The target is a dehydratase from Actinomycetota: MTVGRQFVTQRRTITESDVVAFAGLSGDFNPLHVDETFAAEGPFGQRVVHGLLVLSIATGLRQQSGVFFGVVRAFAEMKNWAFKRPVFMGDTVIVVTTIVASRPTSKPGQGIVEQRVDVVNQHGEIVQTGTFVTIIAGRPA

The starting design is a 90-residue minibinder: SNDAEAYEDYAKKMLELGIFYMVKQGQKARLQEMAENDPEGLFDETIKMMEENGVAKEDMVEYIKENKDAFVEFIKEDKDKIFSKPKDRQ

Computed backbone of the complex, before any changes:
Amino acid sequence: MTVGRQFVTQRRTITESDVVAFAGLSGDFNPLHVDETFAAEGPFGQRVVHGLLVLSIATGLRQQSGVFFGVVRAFAEMKNWAFKRPVFMGDTVIVVTTIVASRPTSKPGQGIVEQRVDVVNQHGEIVQTGTFVTIIAGRPA
Amino acid sequence: SNDAEAYEDYAKKMLELGIFYMVKQGQKARLQEMAENDPEGLFDETIKMMEENGVAKEDMVEYIKENKDAFVEFIKEDKDKIFSKPKDRQ
């Protein structure tokens, strides 16, 4: 992985089905996410997607991109993850990954890669951002 | 940054959400009186509620606390909007 390389995923629209399933899976039934009558009267005017659901979808989009297929050994750390904008049902996201550091470990053929990860909506706005640290299989150089 | 104004808007909505949770508990009249007569007290009570109930991420709550004067001014200037029903009407 070359520092400065950038990768962009496919698009995914976040649906009510996604939110309902995540509420059931996570136990997060906060009325902001699941009670339309409550949320419609609130400051956002509609239900808001769970921040962690967006992050989970982002990891799935990255996996589907194939960039890391067969080379990721571990997702070691997530650093400074920030929730920048609300996300709503019907929003479409992509993930933009930029390699910001790449270094070997003491183990031959193994490296550590630090990546800036931006979750971007259909308007080009960053809705979430932070750093992923992954341990990868080395490169046949 | 290009996104600083968007984040401030988001933070204002999160503070409003904190107030809205308390309104839904049947406290609207008391909270409206506080917004008029003790907006700093309303701010403090709202922050406490948000922290105790996990309404927003810790970083967002800290941002609002660090900028208390601006958010107290927001309450003072926008109290009618904060306590009104959603703008969409039948």
């Amino acid at each position: 992985m070359t520092v400065g390389r950038q990768f962009v995923t496919q698009r995914r629209t976040i649906t009510e089905s996604d939110v309902v399933a995540f509420a059931g899976l996570s136990g997060d039934f906060n009325p902001l996410h699941v009670d339309e009558t409550f949320a419609a009267e609130g400051p956002f005017g509609q239900r808001v997607v769970h921040g962690l659901l967006v992050l989970s979808i982002a990891t799935g989009l990255r996996q589907q991109s194939g960039v890391f297929f067969g080379v990721v050994r571990a997702f070691a750390e997530m650093k400074n993850w920030a929730f920048k904008r609300p996300v709503f049902m019907g929003d479409t996201v992509i993930v933009v990954t930029t390699i910001v550091a790449s270094r070997p470990t003491s183990k031959p053929g193994q490296g550590i890669v630090e990546q800036r990860v931006d979750v971007v909506n259909q308007h080009g706005e960053i809705v979430q951002t932070g750093t992923f640290v992954t341990i990868i299989a080395g490169r046949p150089a | 940054s290009n996104d600083a104004e968007a984040y401030e808007d988001y933070a204002k909505k999160m503070l409003e959400l904190g107030i809205f949770y308390m309104v839904k508990q049947g406290q609207k009249a008391r909270l409206q009186e506080m917004a008029e007569n003790d907006p700093e007290g309303l701010f403090d009570e709202t922050i406490k509620m948000m922290e105790e109930n996990g309404v927003a991420k810790e970083d967002m709550v800290e941002y609002i606390k660090e900028n208390k004067d601006a958010f107290v001014e927001f309450i003072k200037e926008d109290k009618d909007k904060i306590f009104s029903k959603p703008k969409d009407r039948q």

The site combines helical target residues, including Leu32, Phe38 and Glu41, with loops carrying Asn30, Gly42 to Phe44, and Phe83 to Pro86. The binder lays its first helix across this surface. All structures and outcomes described here come from computation, and none has been measured.

Trial 1 changes binder leucine 17 to phenylalanine and lysine 57 to arginine. Leu17 rests against target Leu32 and Pro43, and Lys57 against target Phe83. In this binder, the pair is predicted to reduce binding, so the starting design remains the incumbent, the best so far. No reliable pose emerges. The ring may be too bulky for leucine's place, but either replacement could be responsible.

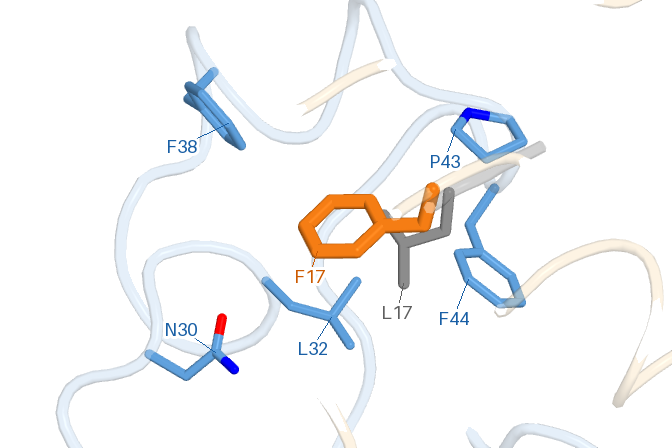
Leucine 17 to phenylalanine, with the old side chain gray, the new one orange, and target residues including Leu32 and Pro43 blue. Here and below, any dashes link polar atoms that lie close in one sampled model; the text counts only contacts that most of the models share.

Trial 2 changes lysine 57 to serine, in the loop touching target Phe83. The predicted interaction benefits, and the variant becomes the incumbent. Ser57 still meets Phe83, perhaps at less cost than confining a long, charged chain beside a ring.

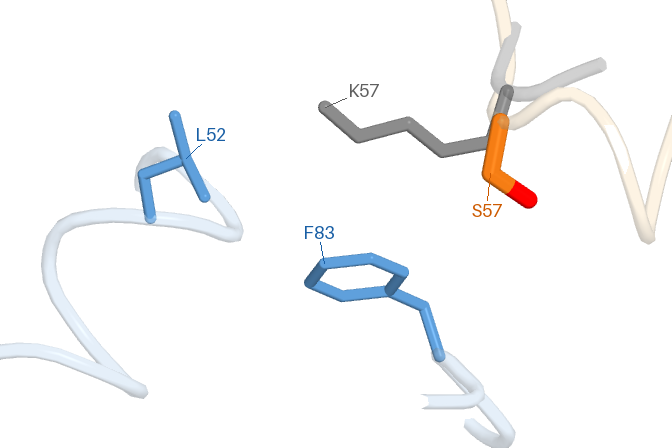
Lysine 57 to serine, near target Leu52 and Phe83.

Trial 3 changes lysine 13 to tyrosine and glutamate 16 to aspartate. Both original residues touch target Pro43, and Lys13 also reaches Phe44. Predicted binding is far worse than the incumbent's. Without a dependable pose the cause is uncertain, though aspartate generally suits a helix less well than glutamate.

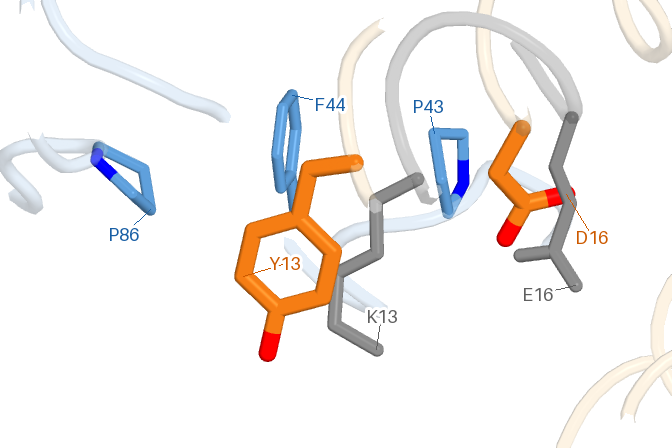
Lysine 13 to tyrosine and glutamate 16 to aspartate, near target Pro43 and Phe44.

Trial 4 changes binder glutamate 16 to glutamine and proline 86 to tryptophan. The old residues touch target Pro43 and Glu41, respectively. Together the replacements boost predicted binding, and both are kept. Gln16 stays against Pro43, while Trp86 lies against Glu41 and hydrogen-bonds to its backbone. The backbone of binder Lys87 also gains a bond to Glu41. A better-anchored loop is a plausible reason, although Gln16 may contribute.

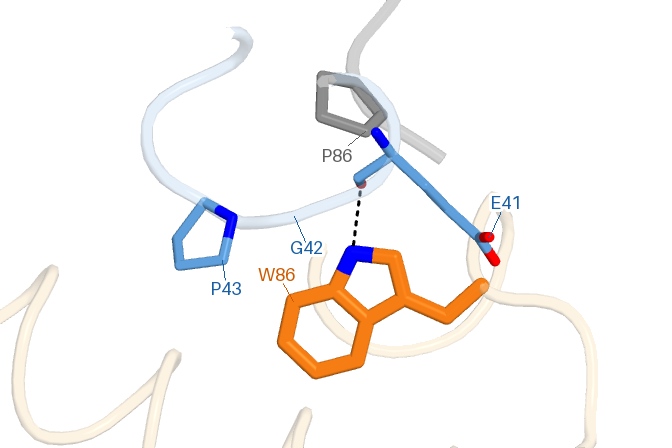
Proline 86 to tryptophan near target Glu41 to Pro43, with the old binder laid onto the new pose.

Trial 5 changes glutamate 5 to aspartate and tryptophan 86 to valine. Glu5 has no lasting target contact, whereas Trp86 holds target Glu41. The modelled interaction suffers, and the incumbent stands. Val86 only grazes Glu41, and binder Tyr21 loses its packing against target Asn30. Valine's small size and lack of a side-chain hydrogen-bond donor may explain part of the decline.

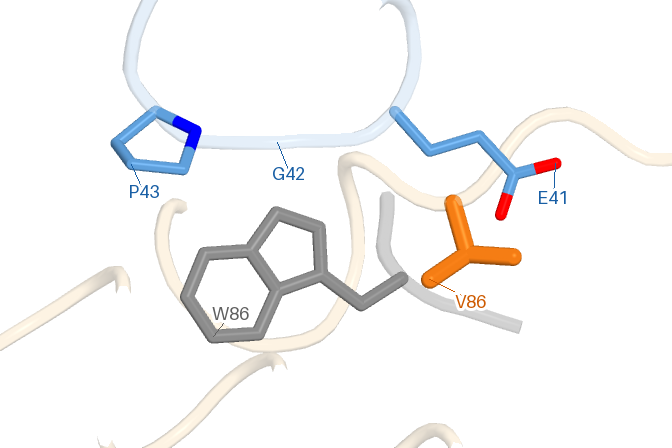
Tryptophan 86 to valine, near target Glu41, Gly42 and Pro43.

Trial 6 again changes tryptophan 86 to valine, now with tyrosine 7 to serine. Tyr7 lies against target Lys84. Computed binding falls far below the incumbent's. Both new side chains scarcely reach their partners. Binder Met14 loses its packing with target Phe44, as does Tyr21 with Asn30, and new contacts from binder Lys13 and Lys87 do not compensate. The steeper fall than in trial 5 suggests that the Tyr7 ring helps seat the helix.

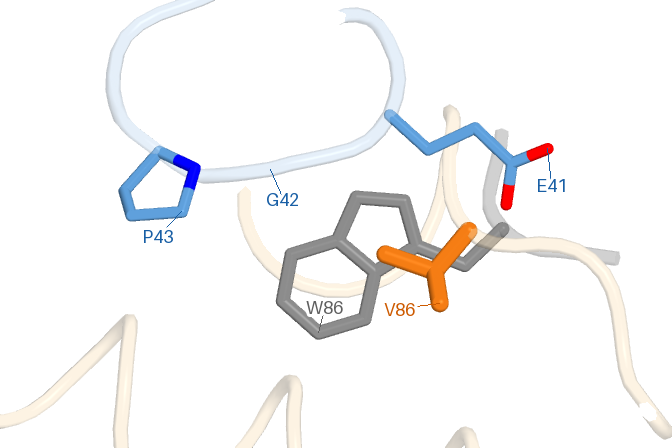
Tryptophan 86 to valine in trial 6, beside target Glu41 to Pro43.

Trial 7 changes glutamine 16 to glutamate and phenylalanine 20 to tyrosine. Gln16 touches target Pro43, and Phe20 spans target Phe38 and Glu41 to Pro43. The pair reduces predicted binding and is dropped. Tyr20 hydrogen-bonds to the Phe38 backbone but leaves Pro43, and binder Lys87 loses its bond to Glu41. Satisfying the new hydroxyl may cost more than it returns, though the restored charge at 16 could also matter.

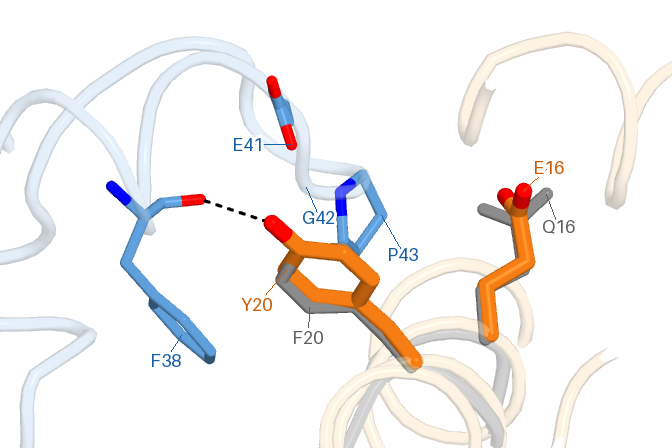
Phenylalanine 20 to tyrosine and glutamine 16 to glutamate, near target Phe38, Glu41 and Pro43.

Trial 8 changes arginine 30 to lysine, at a second-helix position with no stable target contact. The predicted interaction is essentially unaffected, and the incumbent keeps arginine. Lys30 likewise finds no partner and preserves the charge, which probably explains the tolerance.

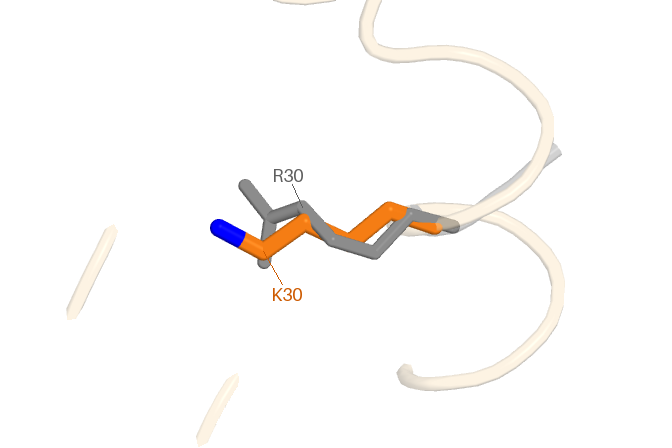
Arginine 30 to lysine, with no target residue near enough to draw.

Trial 9 changes lysine 87 to tyrosine, where the binder's backbone bonds to target Glu41. Expected binding is worse than the incumbent's. Tyr87 makes no persistent contact. A side chain can thus influence a backbone bond, presumably by altering how the loop lies.

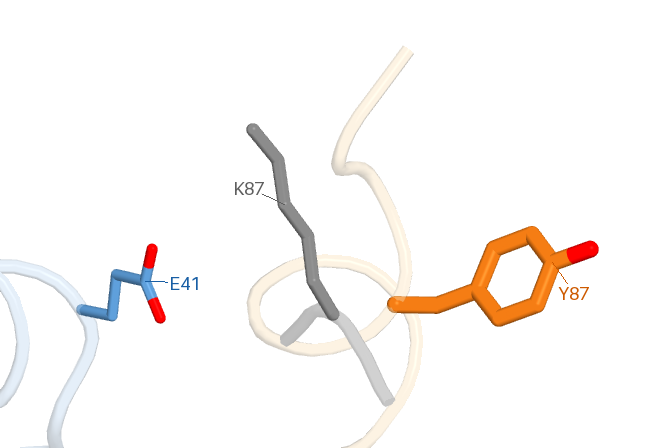
Lysine 87 to tyrosine, with target Glu41.

Trial 10 changes the same lysine 87 to arginine. This replacement makes little difference to predicted binding, and lysine stays. Arg87 retains the backbone bond to target Glu41, suggesting that a flexible, positive side chain suits this acidic neighbor.

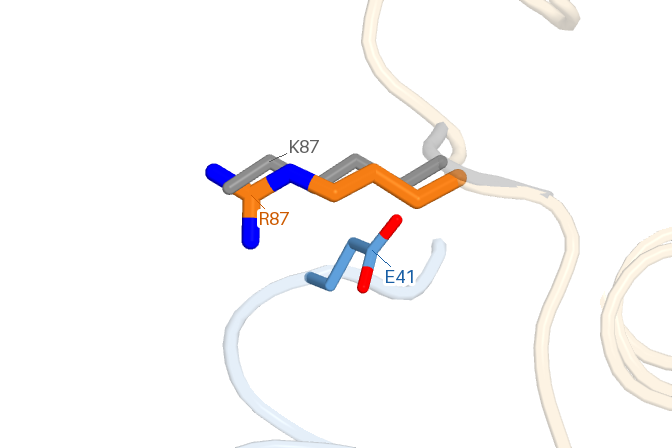
Lysine 87 to arginine, with target Glu41.

Trial 11 changes methionine 22 to arginine in the first helix and methionine 49 to tyrosine in the third. Neither methionine steadily touches the target. The computed interaction benefits, and both replacements enter the incumbent. The new residues also lack steady target contacts, so the interface offers no explanation. An effect on the binder's own fold is possible.

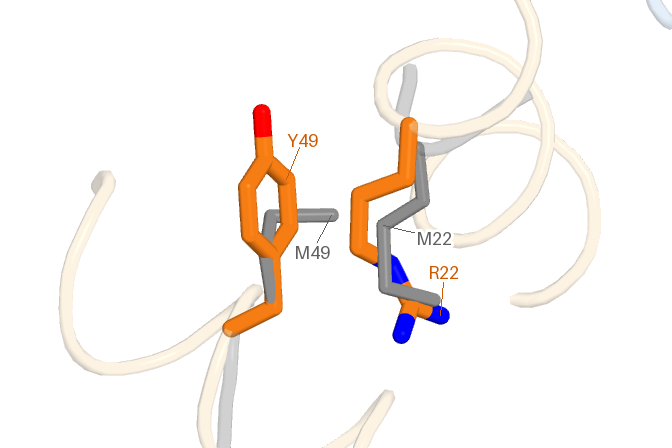
Methionine 22 to arginine and methionine 49 to tyrosine, with no target residue in drawing range.

Trial 12 changes phenylalanine 20 to tyrosine and tryptophan 86 to proline. Both old rings meet target Glu41, and Phe20 also covers Phe38, Gly42 and Pro43. Predicted binding is far poorer than the incumbent's, with no trustworthy pose. Proline cannot donate tryptophan's hydrogen bond, and Tyr20 also features in the decline of trial 7, so both may contribute.

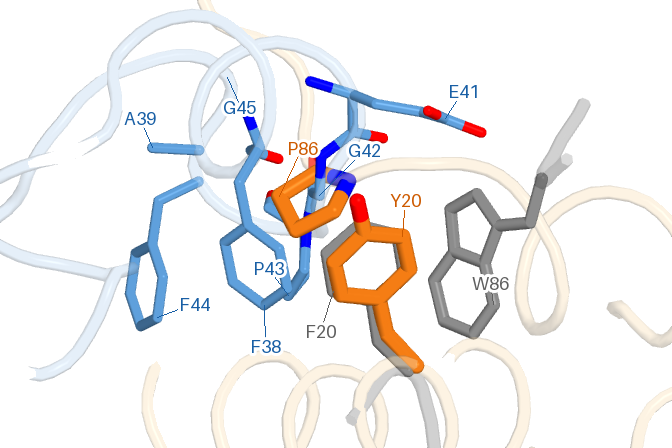
Phenylalanine 20 to tyrosine and tryptophan 86 to proline, laid onto the earlier pose near target Phe38 and Glu41 to Phe44.

Trial 13 changes glutamate 73 to lysine in the fourth helix, where Glu73 has no regular target partner. In this binder, the replacement sharply reduces predicted binding and is discarded. Lys73 has no partner either, yet the pose shifts. Direct contacts do not explain this, but reversing the charge may disturb the binder's fold or overall electrostatics.

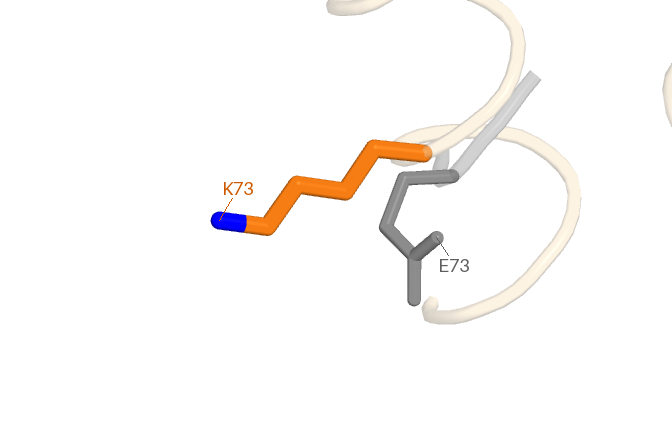
Glutamate 73 to lysine, with no target residue close enough to show.

Trial 14 changes alanine 6 to glutamine and lysine 24 to tyrosine. Ala6 just brushes target Arg85, while Lys24 lies against target Phe38 and forms a salt bridge with Glu41. The modelled interaction suffers greatly, and neither replacement is kept. The binder cannot be placed with confidence. Tyrosine's inability to form the salt bridge is a plausible cause, though Gln6 cannot be excluded.

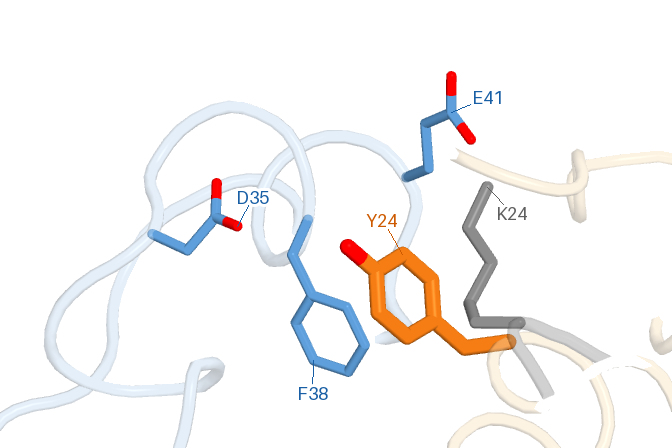
Lysine 24 to tyrosine, near target Asp35, Phe38 and Glu41.

Trial 15 changes tyrosine 21 to phenylalanine and lysine 24 to threonine. Both old residues touch target Phe38, with Tyr21 also hydrogen-bonding to Asn30 and Lys24 pairing with Glu41. Binding is predicted to be far worse than the incumbent's. Both polar links vanish, as does the bond from binder Lys87. Packing on Phe38 persists and Phe21 reaches target Pro31, suggesting that nonpolar contact cannot substitute for those links.

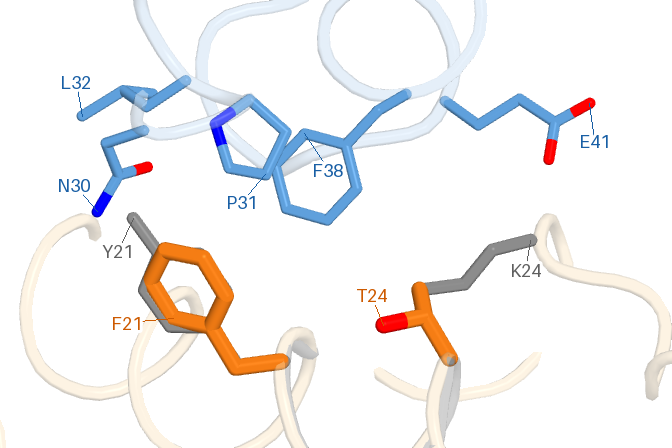
Tyrosine 21 to phenylalanine and lysine 24 to threonine, near target Asn30, Phe38 and Glu41.

Trial 16 changes lysine 13 to leucine and tyrosine 21 to isoleucine. Lys13 touches target Pro43 and Phe44, and Tyr21 engages target Asn30 and Phe38. The pair greatly reduces predicted binding and is rejected. No convincing pose results. Isoleucine lacks the ring and hydroxyl that Tyr21 uses, but Leu13 may share responsibility.

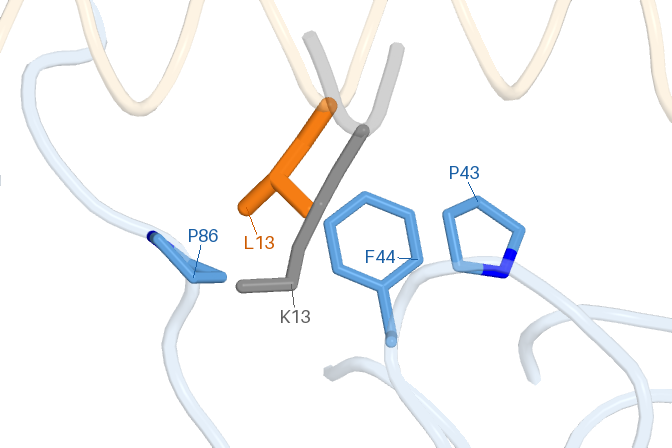
Lysine 13 to leucine, near target Pro43, Phe44 and Pro86.

The best design is the incumbent from trial 11: SNDAEAYEDYAKKMLQLGIFYRVKQGQKARLQEMAENDPEGLFDETIKYMEENGVASEDMVEYIKENKDAFVEFIKEDKDKIFSKWKDRQ

It carries Gln16, Arg22, Tyr49, Ser57 and Trp86. Its interface is modelled with confidence, and its predicted binding is far better than the starting design's.

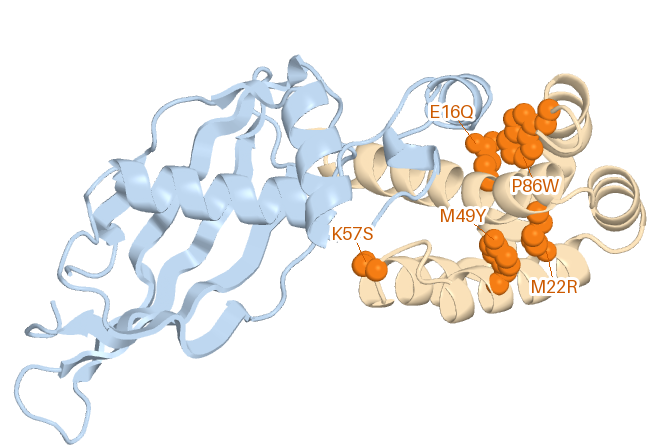
The final complex, with the target pale blue, the binder pale orange, and side chains that differ from the start as orange spheres.

Against this target, the predictions favor a helix that covers exposed rings with aromatic and aliphatic side chains. Binder Tyr10 and Met14 cover target Phe44, Leu17 meets Leu32 and Pro43, Phe20 lies between Phe38 and Pro43, and Tyr7 rests against Lys84. The long polar chains of binder Lys13 and Gln16 also border Pro43. Polar links complete this face, from binder Asp3 to target Arg85, Tyr21 to Asn30, and Lys24 to Glu41.

In the binder's loops, the predictions favor serine at 57 beside target Phe83, and tryptophan at 86 followed by lysine or arginine, both positions bonding to target Glu41. They disfavor tyrosine at 87 and lysine at 73, even though the latter lies outside the interface. With less certainty, because the replacements come in pairs, they also disfavor shrinking residues 7 or 86, enlarging 17, replacing Lys13 with a hydrophobic residue, adding a hydroxyl at 20, or giving up the polar groups at 21 and 24.